A phenylalanine lies on a strand of the target, an ASCH domain-containing protein from Archaeoglobus profundus, among leucines, a tyrosine and a second phenylalanine. Our binder is a 67-residue minibinder with two helices. Every structure and outcome here is computed, with no measured affinity behind it.

Target sequence: MRFRSLRAVSQLMRKGVVATMRNGKYHDLIGREIVIRDSRNIVFAKARVIAVFENLKVFRKLLWKYSGFESLEAWEEKARELNMGRLPKYIVLLKLTEKLKTDPLCGFESAKELLKHTV

Starting binder: QEEEELLEERLDRIVKRILRLIDLLLEEEDAEGIRRQYWRIYALLYEVKRALEREEEEEEEEEEEEE

This is the structural model for those sequences.
């Protein structure tokens, strides 16, 4: 599973849990570990699939606090941005199980550096 | 009247149960334990989906009648 949002990666790595919107069907993977990749496709973690939800408003309101975003609206906006203006079909809940030796911040060191210089 | 209250109360109870089951699943370390507990969530998710589909159908019928 690839993450393109630093907010979602930070949520997973710092809180050990993330909710993410996906079009793929992860139902058969519930209870299993999957590899987590950054925007460069570099594996940086393993996470367990905890649950899969249909992407209904009621479930977004329930799960946005696990998204890493400041609000439900911010999460929905980012999901639309990454999915051609449409919300993905599913919400997948993941629990961090392993941090890999690969520096997961190689792809995010540039973003951290930009944040330090952009203020 | 009562049907509207029952639906809201039912949805609220289901959502609260889902939240509690999510908390339990997040504590669970065993893959088979997670799959077994997920069936409970799946049944509740399905109930929520069905209730919302009925509400959507009723809204569509009301709009047609008003036009």
């Amino acid at each position: 599973m690839r993450f393109r949002s630093l907010r979602a990666v930070s949520q997973l790595m710092r809180k050990g849990v993330v909710a993410t919107m996906r079009n793929g069907k992860y139902h058969d993977l519930i209870g299993r570990e999957i590899v987590i990749r950054d925007s460069r496709n570099i594996v940086f973690a393993k996470a367990r699939v905890i649950a899969v939800f249909e992407n209904l408003k009621v479930f977004r309101k329930l799960l946005w606090k696990y998204s890493g975003f400041e609000s439900l609206e911010a999460w929905e906006e980012k999901a639309r941005e990454l999915n051609m203006g449409r919300l993905p079909k599913y919400i997948v809940l993941l629990k961090l199980t392993e941090k890999l030796k690969t520096d997961p911040l190689c792809g995010f060191e540039s973003a951290k550096e930009l944040l330090k210089h952009t203020v | 009247q009562e049907e509207e209250e029952l639906l809201e109360e039912r949805l609220d109870r289901i959502v609260k149960r889902i939240l509690r089951l999510i908390d339990l699943l997040l504590e669970e370390e065993d893959a088979e334990g997670i799959r077994r507990q997920y069936w409970r969530i799946y049944a509740l998710l399905y109930e929520v989906k069905r209730a919302l589909e009925r509400e959507e159908e009723e809204e569509e019928e009301e709009e047609e009648e008003e036009e």

The start, our first working design, has no reliably predicted placement on the target. Each mutant is compared with the current working design, and edits are always to the binder.

## Position 26

Problem: How would you describe the impact of Leu26 to Arg on binding?

Solution: Negative, the prediction says. A hydrophobic side chain on the first helix becomes charged, but neither version docks convincingly, so contacts cannot explain the loss. Leu26 stays.

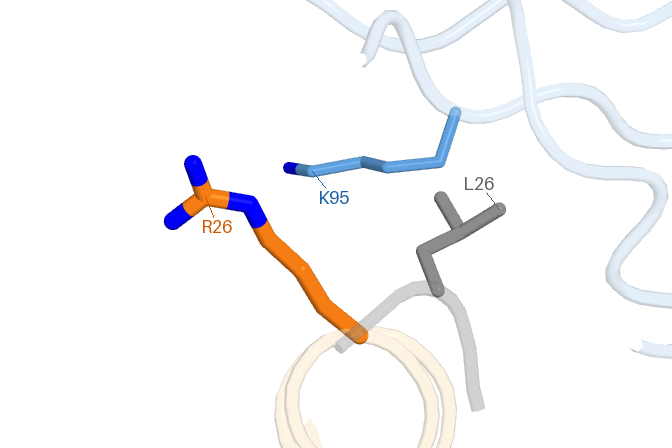
Leu26 to Arg near target Lys95, with the old binder overlaid on the new pose (old side chain gray, new orange, target blue). These views use one predicted model apiece and draw its polar contacts as dashes; the text counts only contacts that most of the models share.

## Position 12

Problem: After Asp12 to Gln, does binding go down?

Solution: No, it is predicted to stay about level. Removing this negative charge from the first helix leaves the placement uncertain, and we keep Asp12.

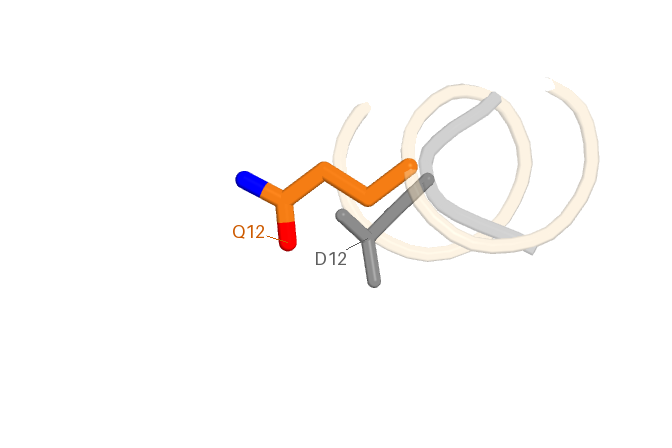
Asp12 to Gln, with no target residue close enough to draw.

## Position 1

Problem: In which direction does Gln1 to His push binding?

Solution: Nowhere much, as modelled. The edit falls at the binder's tip, outside the helices, and docking remains unresolved. Gln1 stays.

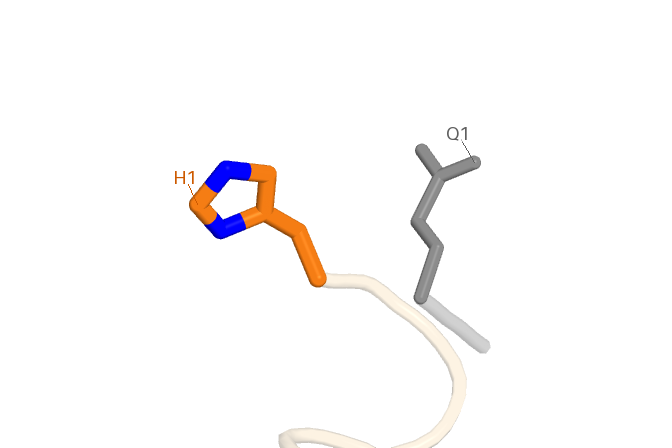
Gln1 to His, with the old binder overlaid on the new pose and no target residue nearby.

## Positions 18 and 38

Problem: Suppose Ile18 to Met and Tyr38 to His are introduced. What happens to binding?

Solution: Little change is expected. The first helix gets a more flexible side chain and the second a smaller ring, yet no dependable interface appears. Neither edit is kept.

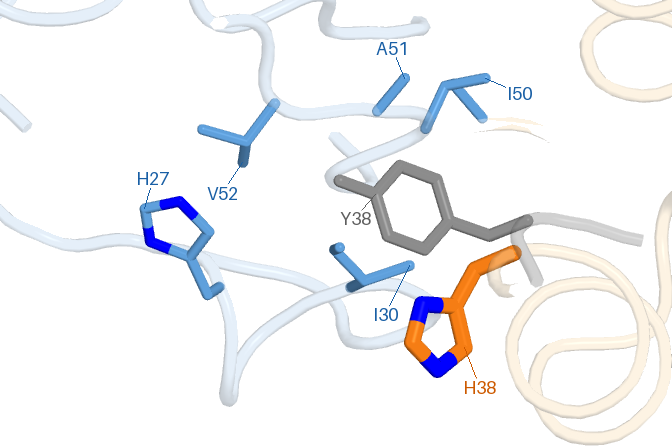
Tyr38 to His near target Ile30, Ala51 and Val52.

## Position 49

Problem: What impact does Lys49 to Ile have on binding?

Solution: Negligible, by prediction. Trading a charge for a hydrocarbon on the second helix does not settle the binder into place. Lys49 remains.

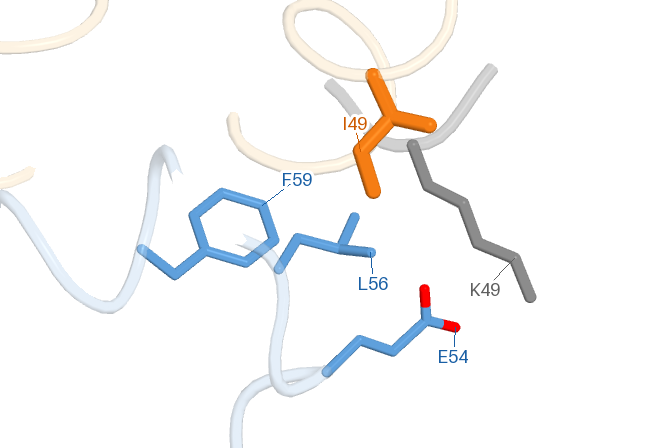
Lys49 to Ile near target Glu54, Leu56 and Phe59.

## Position 15

Problem: Does binding fall after Val15 to Leu?

Solution: No, predicted binding goes up instead. The binder now docks convincingly, with Leu15 on the first helix resting against target Phe59 and Leu62. Leucine reaches further than valine and generally suits helices better, and either property may help it engage this hydrophobic patch. This mutant becomes the working design.

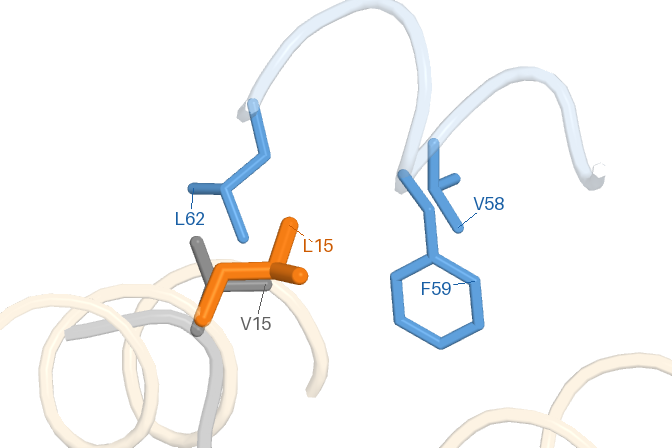
Val15 to Leu beside target Val58, Phe59 and Leu62.

## Positions 19 and 25

Problem: Which way do Leu19 to Gln and Leu25 to Lys push binding?

Solution: Upward, in the model. On the first helix, Leu19 lies against target Leu62, whereas Gln19 hydrogen-bonds to target Lys65 and Tyr66, plausibly a better match for those polar groups. Lys25 preserves leucine's contact with target Ile50, presumably through its hydrocarbon stem.

Elsewhere, binder Glu28 gains a backbone hydrogen bond with target Lys95. Binder Ala31 moves from target Gly31 to Arg48, binder Arg35 picks up target Gly31, and binder Ile34 leaves target Ile50. Both edits carry forward, though we cannot divide the credit.

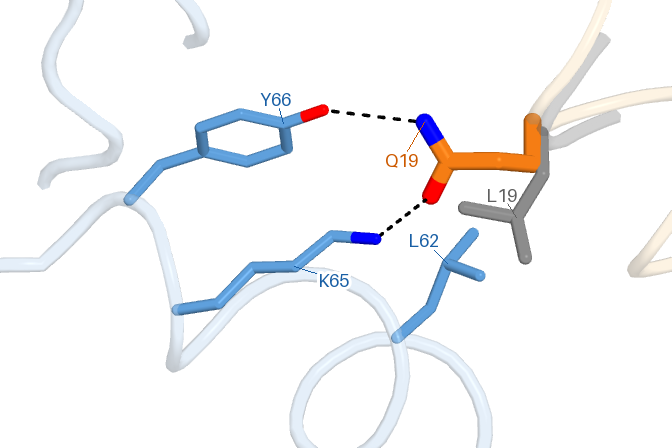
Leu19 to Gln beside target Leu62, Lys65 and Tyr66.

## Positions 22 and 45

Problem: Suppose we make Ile22 to Asn and Leu45 to Val. What becomes of binding?

Solution: It is predicted to weaken sharply, and the docking becomes unreliable. In the working design, the two helices meet target Phe53 through these residues, with Ile22 also touching target Leu93 and Leu45 target Phe59. A polar amide probably fits that greasy surface poorly, and valine is less comfortable in a helix, but neither edit is isolated. Both are discarded.

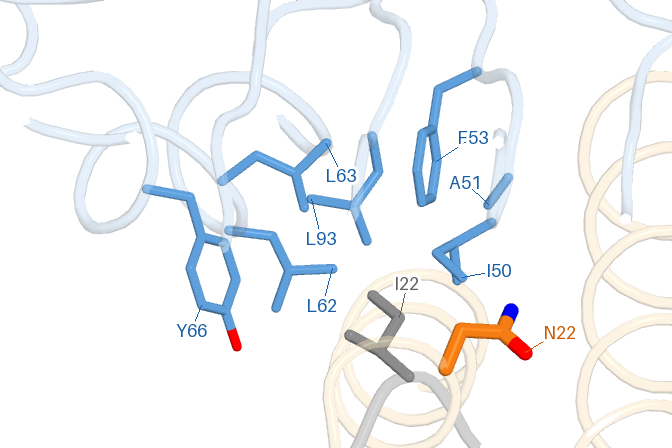
Ile22 to Asn, overlaid on the earlier pose, near target Phe53, Tyr66 and Leu93.

## Positions 31 and 48

Problem: How would you describe the impact of Ala31 to Gly with Val48 to Ala?

Solution: Positive for predicted binding. Both side chains on the second helix shrink. Binder Ala31 rests on target Arg48, while its glycine replacement only grazes target Gly31 and Arg48. Ala48 retains valine's contact with target Phe59, and binder Arg35 stops packing against target Ile30 and Gly31. Less bulk may let the helix sit more comfortably, though the contacts show no obvious gain. We keep both edits.

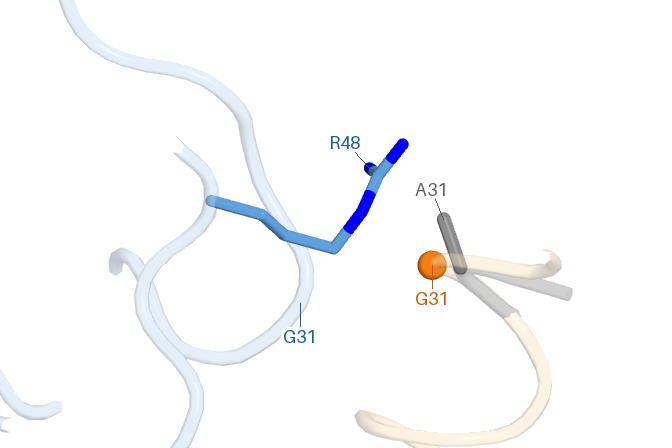
Binder Ala31 to Gly beside target Gly31 and Arg48.

## Positions 35 and 52

Problem: After Arg35 to Ile and Leu52 to Tyr, does binding go down?

Solution: Yes, steeply in the prediction, and no trustworthy placement remains. Arg35, on the second helix, hydrogen-bonds to the backbone of target Asp28 and Ile30, despite the like charge of target Arg32 nearby. Isoleucine's side chain cannot make those bonds. Further along, Leu52 only brushes target Leu56 and Val58, where tyrosine might be too bulky. Either edit could be responsible, and neither is kept.

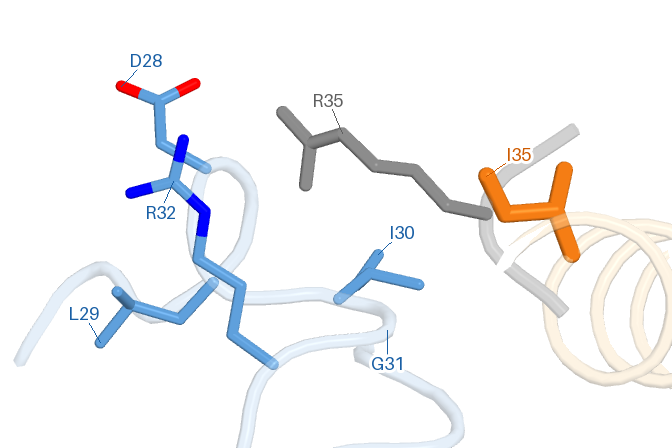
Arg35 to Ile near target Asp28, Ile30 and Arg32.

## Position 41

Problem: In which direction does Ile41 to Glu push binding?

Solution: Far downward, as computed, with the docking lost. Ile41, on the second helix, has no consistent target contact here, so contacts do not explain this. Perhaps a charge disturbs packing between the binder's helices. Ile41 stays.

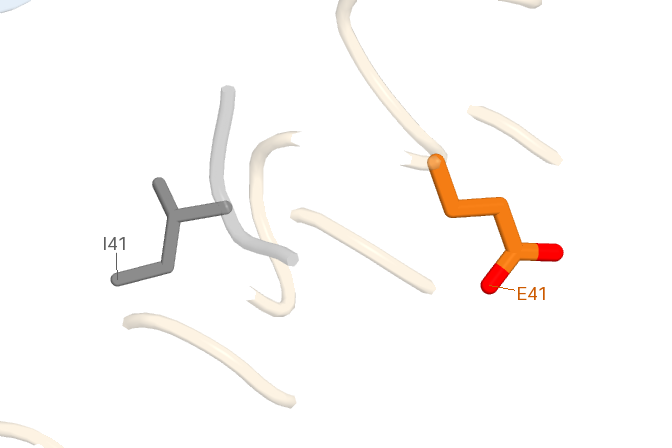
Ile41 to Glu, overlaid on the earlier pose, with no target residue close enough to draw.

## Position 45

Problem: Suppose Leu45 to Ala is introduced. What happens to binding?

Solution: It is expected to improve. Leu45 touches target Phe53 and Phe59, while alanine keeps only Phe59, and binder Ile41, one helical turn away, now reaches target Phe53. The small, helix-friendly side chain may make room for that contact. This mutant becomes the working design.

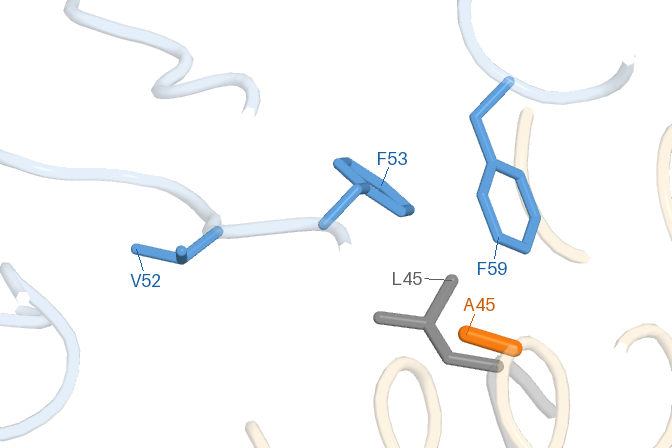
Leu45 to Ala beside target Val52, Phe53 and Phe59.

## Position 41, with Ala45 in place

Problem: What impact does Ile41 to Glu have now?

Solution: Strongly negative for predicted binding, again without a credible placement. Ile41 now lies against target Phe53, an unwelcoming neighbour for a carboxylate. Since glutamate also fares badly before that contact forms, the position probably needs hydrophobic character for more than this ring alone. We keep Ile41.

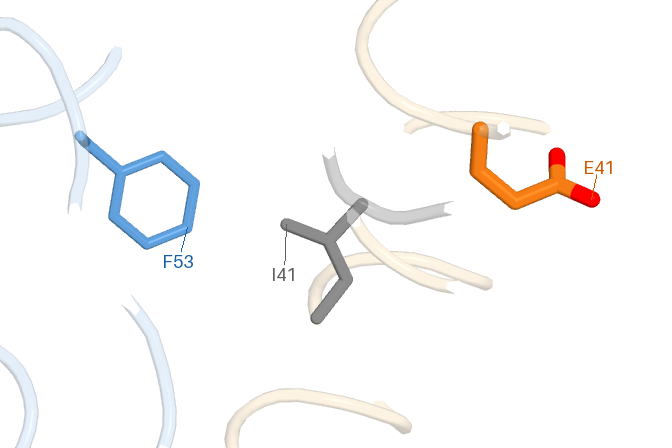
Ile41 to Glu, overlaid on the earlier pose, beside target Phe53.

## Positions 41 and 52

Problem: Does binding drop when Ile41 to Glu comes with Leu52 to Ala?

Solution: Yes, the modelled drop is large, and docking is again uncertain. The edits replace the residues touching target Phe53 and Val58, respectively. Glu41 alone produces such a loss, so we learn little about Ala52 except that it offers no rescue. Both are dropped.

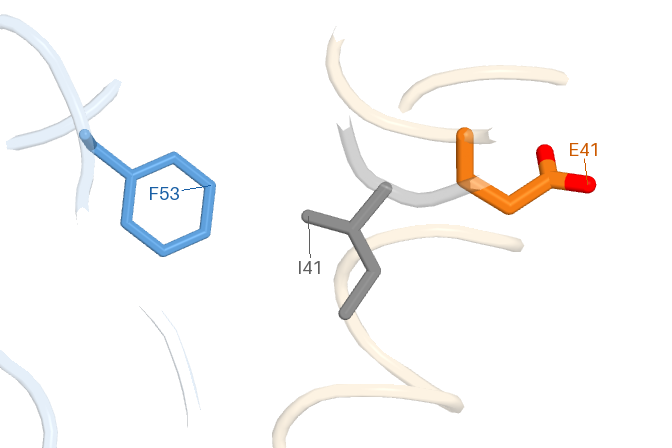
Ile41 to Glu from the double mutant, overlaid on the earlier pose, beside target Phe53.

## Position 1, on the current design

Problem: Which way does Gln1 to His push binding now?

Solution: Sharply downward in the prediction, although it makes little difference to the starting design. Neither residue holds a lasting contact with the target, so the interface offers no explanation. Gln1 remains.

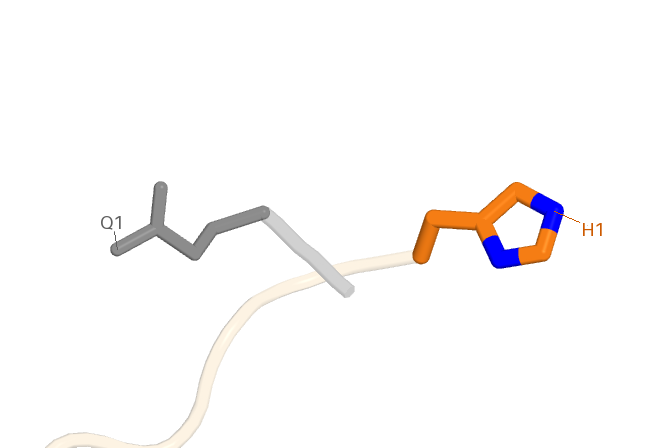
Gln1 to His, with the old binder overlaid on the new pose and no target residue in range.

## Positions 26 and 27

Problem: Suppose we introduce Leu26 to Glu and Glu27 to Asp. What happens to binding?

Solution: It is expected to weaken greatly. Leu26 nestles against target Val17 and Tyr66 and shares a backbone hydrogen bond with target Lys95, which Glu27 only skims. Neither replacement holds a steady contact, and the binder shifts. Its Leu11 now meets target Val58 and Leu62, and its Ile14 target Phe53. Meanwhile, binder Leu15, Ile18 and Gln19 lose target Phe59, Leu62 and Lys65, respectively.

Losing a hydrophobic anchor at position 26 is a plausible cause, consistent with the Arg26 mutant, but Asp27 may contribute. Neither edit is kept.

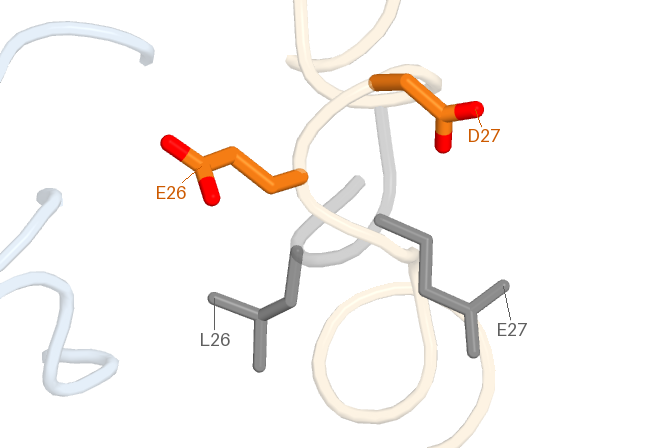
Leu26 to Glu and Glu27 to Asp, with the old binder overlaid on the new pose and no target residue nearby.

## What this target wants

The best design is the Leu45 to Ala mutant, which also carries Leu15, Gln19, Lys25, Gly31 and Ala48. It docks confidently and is predicted to bind far better than the start.

Final binder: QEEEELLEERLDRILKRIQRLIDLKLEEEDGEGIRRQYWRIYALAYEAKRALEREEEEEEEEEEEEE

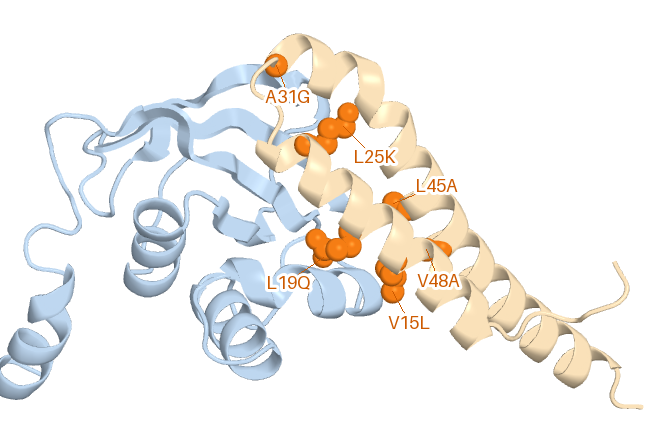
The final complex, with the target pale blue, the binder pale orange and side chains that differ from the start as orange spheres.

The predictions favor hydrophobic cover for the target's central patch. Binder Ile18, Ile22 and Ile41 surround target Phe53, and binder Leu26 lies on target Val17 and Tyr66. Target Phe59 takes a leucine at binder position 15 and small alanines at 45 and 48.

Around that patch, the favored design offers polar partners. Binder Gln19 hydrogen-bonds to target Lys65 and Tyr66, binder Arg35 and Tyr38 bond to the target's backbone, and binder Lys49 forms a salt bridge with target Glu54. None of these is tested alone in a confidently docked design.

The predictions argue against glutamate at binder position 41 and, less cleanly, against charge at 26 or a polar residue at 22. They favor keeping those positions hydrophobic and position 45 small.